# Side-chain preferences of a minibinder against Ostreococcus Mediator subunit 31

The target was Mediator of RNA polymerase II transcription subunit 31 from Ostreococcus: MPTDAPTPPTDAERFELELEFVQALANPAYAHFLAVEGFLDDDRLIQFIHHLQYFERPEYARYVLYPHALAFRRALTSRRFRRAMANPRFARRCAETQRATWARGPGRGARDVDA

The starting design was a 77-residue minibinder: MISEITQELLYFQTKDISELKSPEEKKRYKKLLRYLNYLRDYLLNDFFERNGKPPINYTPEDFKIQDERIDKFFEKQ

Co-folded model of the target and the binder:
Amino acid sequence: MPTDAPTPPTDAERFELELEFVQALANPAYAHFLAVEGFLDDDRLIQFIHHLQYFERPEYARYVLYPHALAFRRALTSRRFRRAMANPRFARRCAETQRATWARGPGRGARDVDA
Amino acid sequence: MISEITQELLYFQTKDISELKSPEEKKRYKKLLRYLNYLRDYLLNDFFERNGKPPINYTPEDFKIQDERIDKFFEKQ
């Protein structure tokens, strides 16, 4: 019989922390920091980012408050995107794009894009 | 219902560090980044232990290096 210590997170705690982290990865400043620090060249982090794709399943995606997080996570699986994130101008452009999308809101004049 | 960290993430999501005028906001953002580095290491170890791999033991020196990188990141902005 397995005898578990209470040190690791519970399944519920793990889910909340992984949800928090997958949304944090969509912060372009943090992703840029990871790129500069060499963590985006670390296969262990990349494997974990791949593991987080389970948030794309409907039963988990409904908890994601920032839907861009899922697309950003997927982009981070691309070596080209990870290399681009080391460029501070590219990271700023990502941040501006996210801000611009947020600022538009539902808008009456954006019918073609919102359909 | 929304965690404090998630609220900080939303607040800082699209802010440019160079646009942080307040020393207090700069301190908050650095604190968030330090937490995220710690959270990353914790989750990596949890993931690899669950998959039968040896844990990654990040040393205090590793965190000091990460903190220095955060400081440099703020200086460049």

The site was a largely helical surface of the target, with hydrophobic residues such as Leu17, Phe21, Tyr30, Phe33 and Phe48 lying among charged ones. The binder laid its second helix along this surface, flanked by its first and third. Every structure described here, and every gain, loss or lack of change, was estimated by computation rather than measured.

## The second and third helices

The first round changed binder Gln66 to Met, which was predicted to be tolerated. Neither side chain kept a lasting contact with the target from this third-helix position, so there was probably little to gain or lose. The starting design was retained.

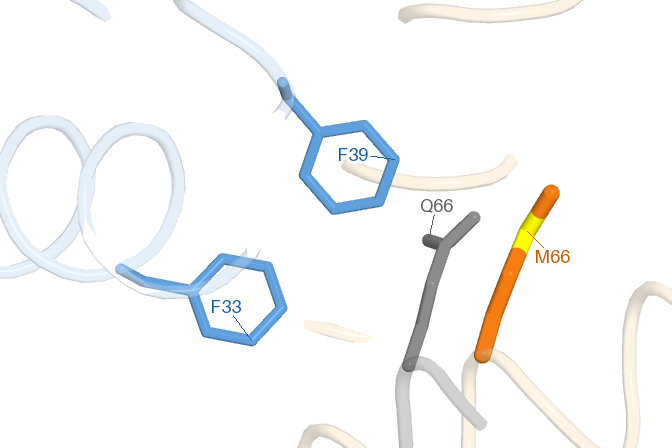
Gln66 to Met near target Phe33 and Phe39, with the old side chain in gray, the new in orange and target residues in blue. These views use one predicted model apiece and draw its polar contacts as dashes; some don't hold up in repeat predictions, and the text doesn't count them.

Shortening binder Leu39 to Val left predicted binding about the same. Leucine had reached target Leu17, Glu20 and Phe21 from the second helix, whereas valine reached only Leu17. New contacts between other binder residues and target Ala29 may have compensated. The mutation was not kept.

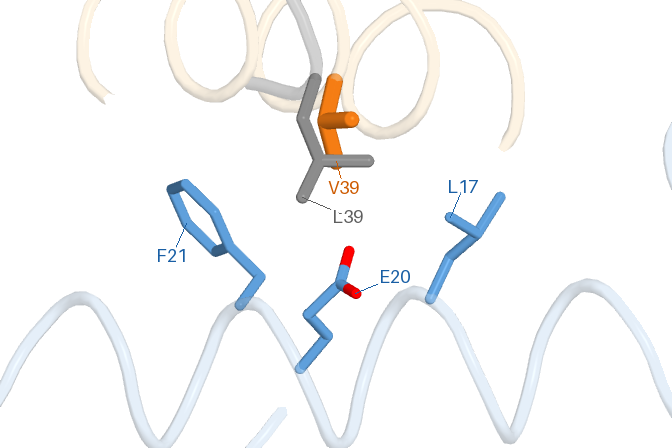
Leu39 to Val beside target Leu17, Glu20 and Phe21.

Binder Tyr35 to Met was also predicted to be neutral and was set aside. The tyrosine had rested against target Glu20 and hydrogen-bonded to it, while methionine found no stable partner. That bond appeared dispensable, perhaps because water can satisfy a glutamate equally well.

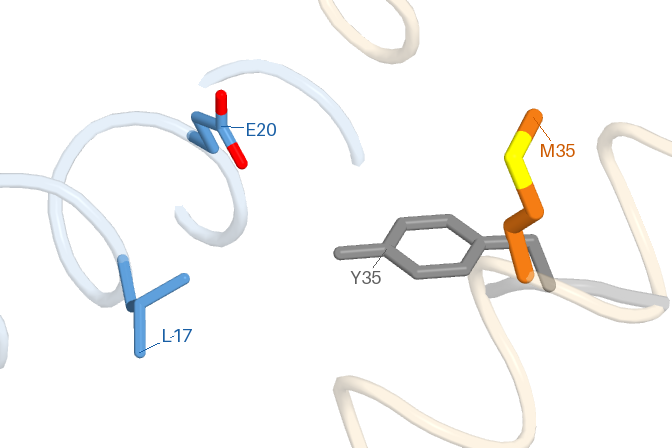
Tyr35 to Met with target Leu17 and Glu20.

## The first helix and its neighbours

The next round combined binder Leu9 to Tyr with Asn37 to Val, and predicted binding was weaker. On the first helix, tyrosine touched target Ala24 just as leucine had, gaining no partner for its extra bulk. On the second, valine only grazed target Phe33, against which asparagine had rested. Either mutation could have been responsible, and both were discarded.

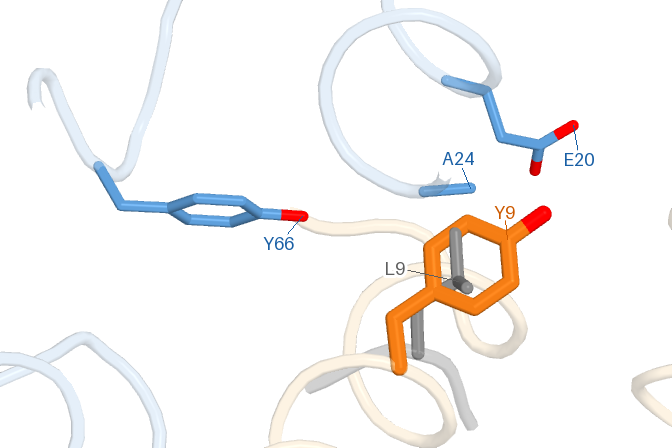
Leu9 to Tyr near target Glu20, Ala24 and Tyr66.

Binder Leu9 to Ile, made alone, was predicted to be advantageous. Isoleucine kept the contact with target Ala24 and extended it to Glu20 and Gln23. Nearby, binder Gln13 gave up a hydrogen bond to target Gln98 and formed one to the backbone of Gln23. Since the two isomers differ in where they branch, shape was the likely cause, with isoleucine fitting more closely against the target helix. This became the best design so far.

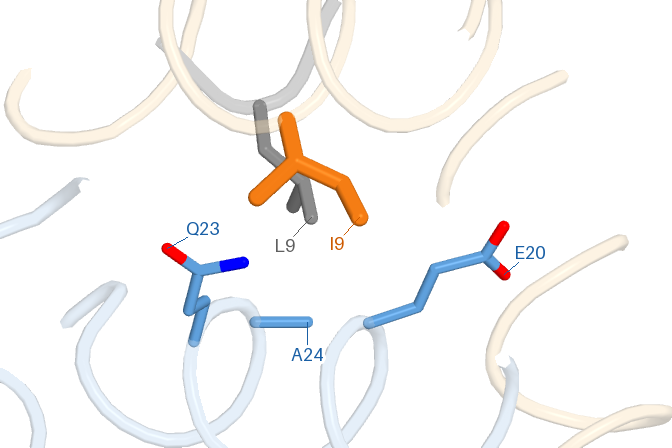
Leu9 to Ile against target Glu20, Gln23 and Ala24.

Pairing binder Ile5 to Leu with Asn37 to Phe weakened predicted binding. Position 5 touched target Glu20 before and after. Asn37 had by then only brushed target Tyr30 and Phe33, and its replacement lay against Phe33 and Phe39. Hydrogen bonds from binder Tyr35 and Asn45 were lost while others formed, so the contacts offered no clear explanation. Neither mutation was kept.

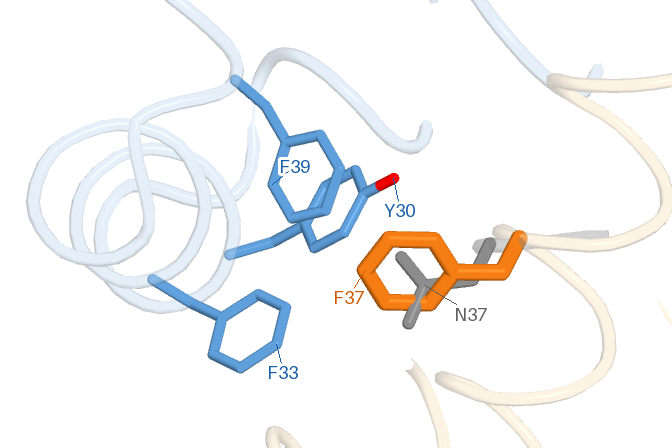
Asn37 to Phe among target Tyr30, Phe33 and Phe39.

Binder Gln13 to Trp together with Leu33 to Val was predicted to be severely damaging. Tryptophan traded the hydrogen bond to the backbone of target Gln23 for one to that of Ala26, and spread across Tyr66, Gln98 and Trp102. Valine kept leucine's contact with target Tyr30 and added Phe33. The added contacts did not account for the loss, although a bulky indole in a partly polar site, or valine's poor helix propensity, might have contributed. The pair was rejected.

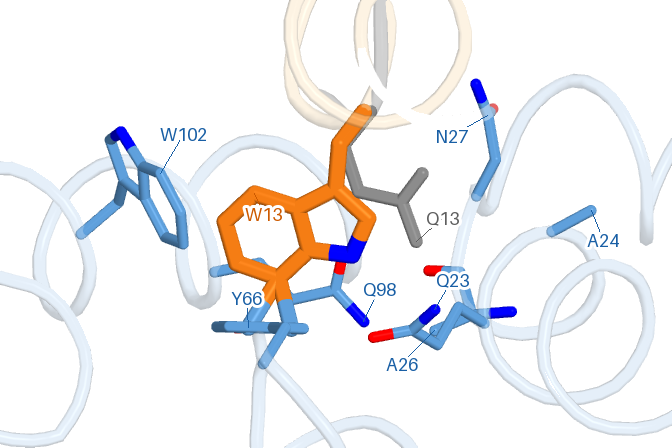
Gln13 to Trp with target Gln23, Ala26, Tyr66, Gln98 and Trp102.

## Around target Tyr30 and Phe33

With binder Leu33 to Phe and Arg69 to Lys, predicted binding became much stronger. Leucine had met only target Tyr30, but phenylalanine lay against Ala29, Tyr30 and Phe33. On the third helix, lysine preserved the salt bridge to target Glu37 and also touched Phe33. Binder Asn37 gained a hydrogen bond to target Tyr30. Fuller coverage of this aromatic patch was a plausible cause, though the credit could not be divided. Both mutations entered the best design so far.

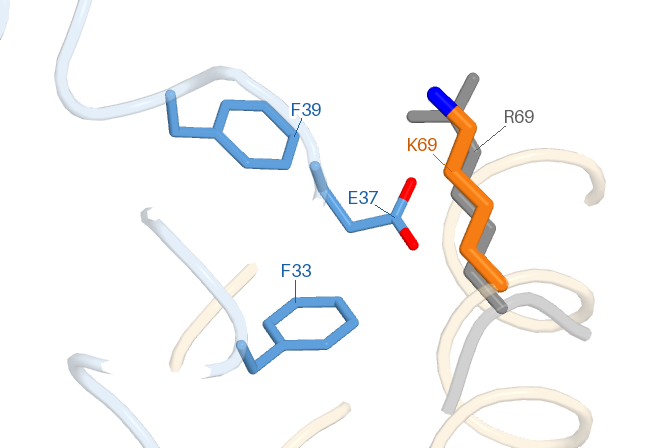
Arg69 to Lys beside target Phe33, Glu37 and Phe39.

A much weaker predicted interaction followed from binder Thr6 to Phe combined with Phe33 to Val. Threonine had only skimmed the target from the first helix, and the new ring settled against target Gln23 and Leu65. However, binder Ile9 and Leu10 lost their respective contacts with those same residues, suggesting displacement rather than addition. Valine at 33 still touched target Tyr30 and Phe33 but fell short of Ala29. Both mutations were dropped.

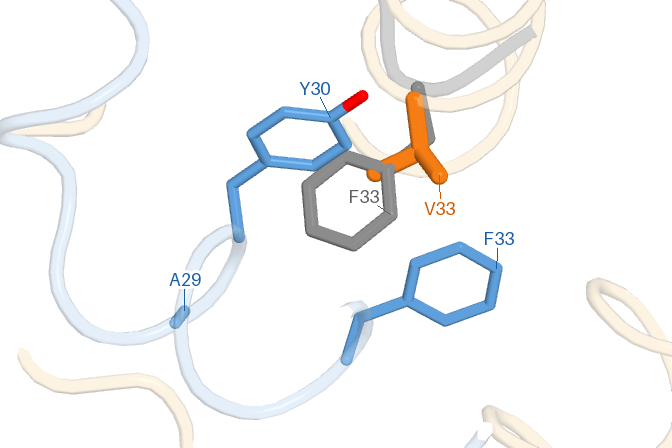
Phe33 to Val facing target Ala29, Tyr30 and Phe33.

## The second helix towards target Leu17 and Phe48

Returning binder Phe33 to Leu while changing Leu43 to Tyr was predicted to be highly damaging. Position 33 was left with target Tyr30 alone. Leu43 had nestled among target Leu17, Glu18, Phe21 and Phe48, and tyrosine retained only Leu17 and Phe48, as though its rigid ring fitted the hollow poorly. Packing thus thinned at both positions, and the variant was discarded.

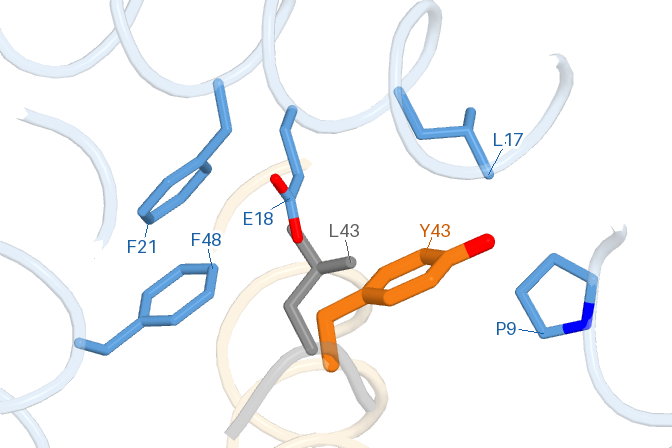
Leu43 to Tyr with target Pro9, Leu17, Glu18, Phe21 and Phe48.

The following round joined binder Tyr42 to Val with Leu43 to Tyr, giving weaker predicted binding. Tyr42 had covered target Pro9 and Leu17 and hydrogen-bonded to the backbone of Thr7, and valine did neither. The tyrosine at 43 now touched Pro9 and Leu17 but had left target Glu18, Phe21 and Phe48. Either loss could have mattered, and neither mutation was kept.

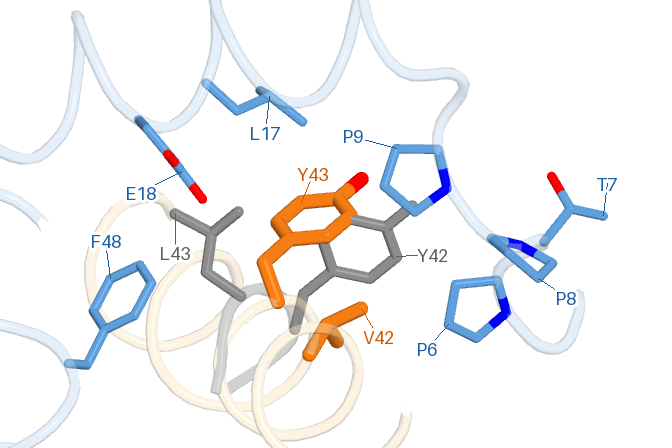
Leu43 to Tyr and Tyr42 to Val near target Thr7, Pro9, Leu17, Glu18 and Phe48.

On its own, binder Tyr42 to Trp was predicted to be tolerated. Tryptophan maintained the contacts with target Pro9 and Leu17, added Pro2, and hydrogen-bonded to the backbone of Thr3 instead of Thr7. The target's N-terminal tail is probably flexible, which may explain why touching more of it brought no benefit. Tyrosine was retained.

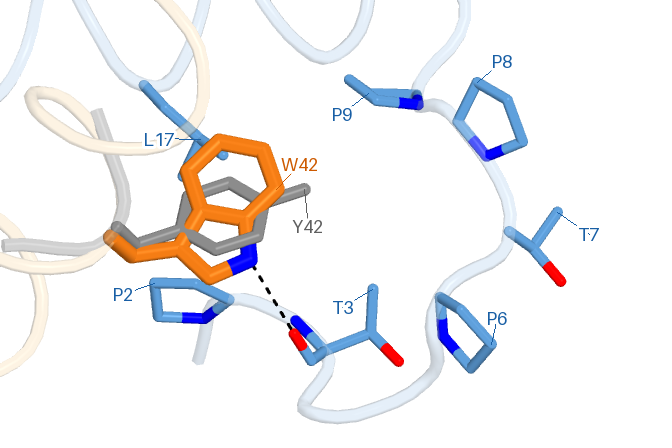
Tyr42 to Trp with target Pro2, Thr3, Thr7, Pro9 and Leu17.

Predicted binding weakened when binder Phe33 to Tyr was combined with Leu43 to Ala. The tyrosine stayed against target Tyr30 and Phe33 and hydrogen-bonded to the Tyr30 backbone, but lost Ala29, and binder Leu36 lost its own bond to Tyr30. Alanine reached only target Phe48, presumably leaving the hollow underfilled. The effects could not be separated, and the pair was rejected.

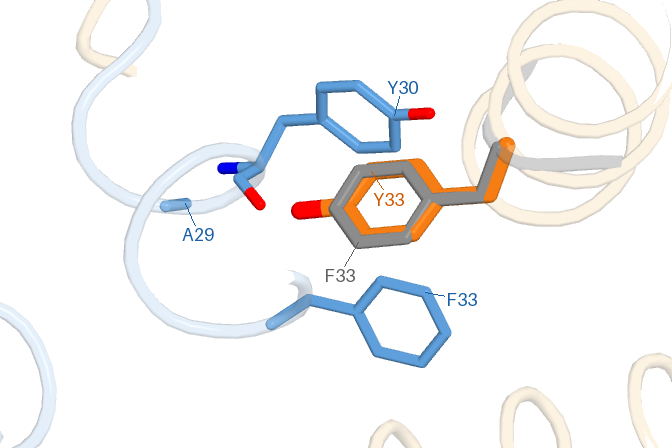
Phe33 to Tyr against target Ala29, Tyr30 and Phe33.

## The flanks and the patch at target Leu45

Binder Lys69 to His with Ile70 to Met made no appreciable difference to predicted binding. Histidine replaced the salt bridge to target Glu37 with a hydrogen bond and lost touch with Phe33, while methionine took over isoleucine's contact with that ring. This part of the third helix seemed permissive. The best design so far was unchanged.

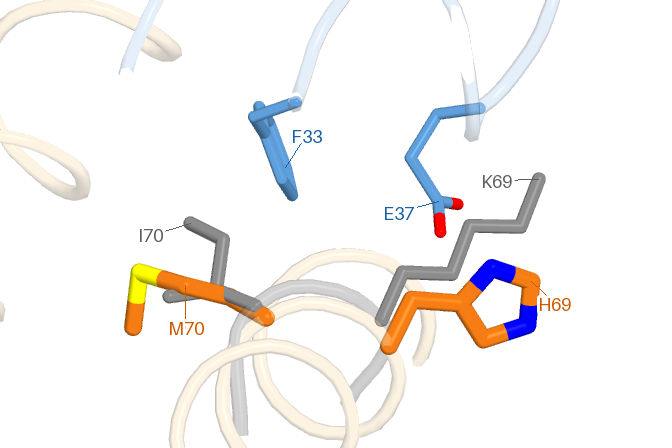
Lys69 to His and Ile70 to Met beside target Phe33 and Glu37.

Binder Asp16 to Ala with Leu44 to Glu was predicted to be severely damaging. The variant could not be placed reliably on the target, so its contacts were unknown. Asp16, in a loop, had formed a salt bridge with target Arg92, and Leu44 had lain against target Leu45 and Phe48. Removing an ion pair and bringing a charge to a hydrophobic patch were both plausible causes. Neither mutation was carried forward.

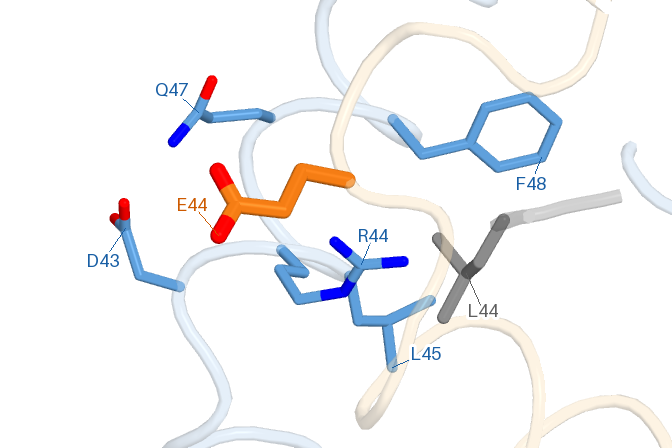
Leu44 to Glu, superimposed on the earlier design's pose, near target Asp43, Arg44, Leu45, Gln47 and Phe48.

Changing binder Phe12 to Gln alone led to weaker predicted binding. Phe12 had hydrogen-bonded through its backbone to target Asn27, which glutamine scarcely touched. Binder Thr14 also lost its packing against target Gln98 and Arg99, and Asp16 its salt bridge to Arg92. The ring may therefore have held the end of the first helix and the adjoining loop in place. Phenylalanine was retained.

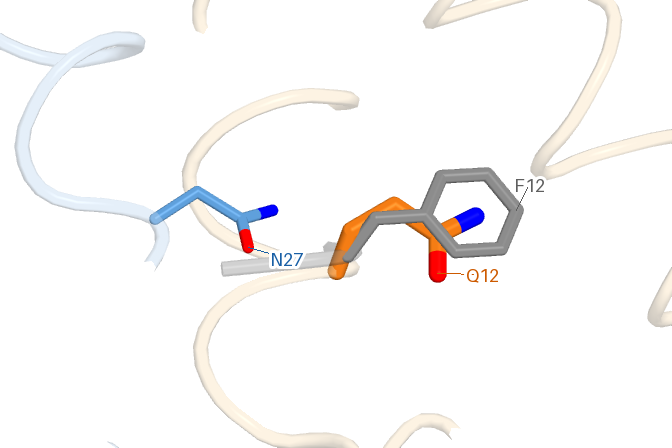
Phe12 to Gln beside target Asn27.

## What the target asks of a binder

The best design overall carried Leu9 to Ile, Leu33 to Phe and Arg69 to Lys, and its predicted binding was much stronger than at the start: MISEITQEILYFQTKDISELKSPEEKKRYKKLFRYLNYLRDYLLNDFFERNGKPPINYTPEDFKIQDEKIDKFFEKQ

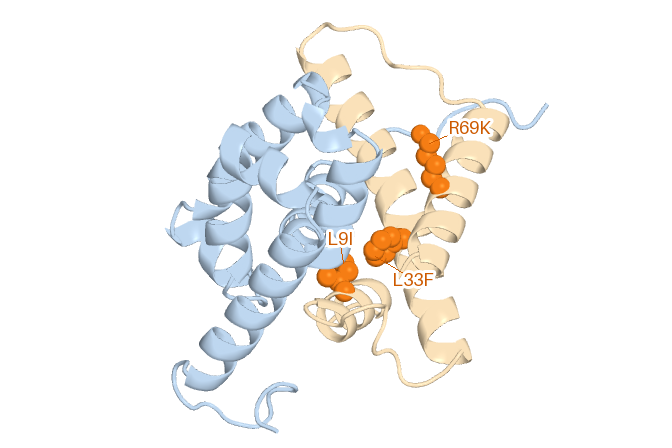
The whole final complex, with the target in pale blue, the binder in pale orange and side chains that differ from the start as orange spheres.

The predictions favored well-fitted hydrophobic side chains over sheer bulk. Single mutations supported isoleucine at binder position 9, against target Glu20, Gln23 and Ala24, and phenylalanine at 12. Paired mutations pointed, less conclusively, to phenylalanine at 33 over target Ala29, Tyr30 and Phe33, leucine at 43 beside Phe21 and Phe48, and leucine at 44 against Leu45. Around this core, the preferred design kept binder Gln13 and Asn37 as hydrogen-bonding partners and Asp16 opposite target Arg92.

Binder positions 35, 39, 66 and 70 accepted the substitutions tried, 42 took either tyrosine or tryptophan, and 69 took lysine or histidine opposite target Glu37. The predictions argued against glutamine at 12 and, with the caution due to paired mutations, against large rings at 6, 9, 13 and 37, smaller side chains at 33 and 42, tyrosine or alanine at 43, and losing the charge at 16 while adding one at 44.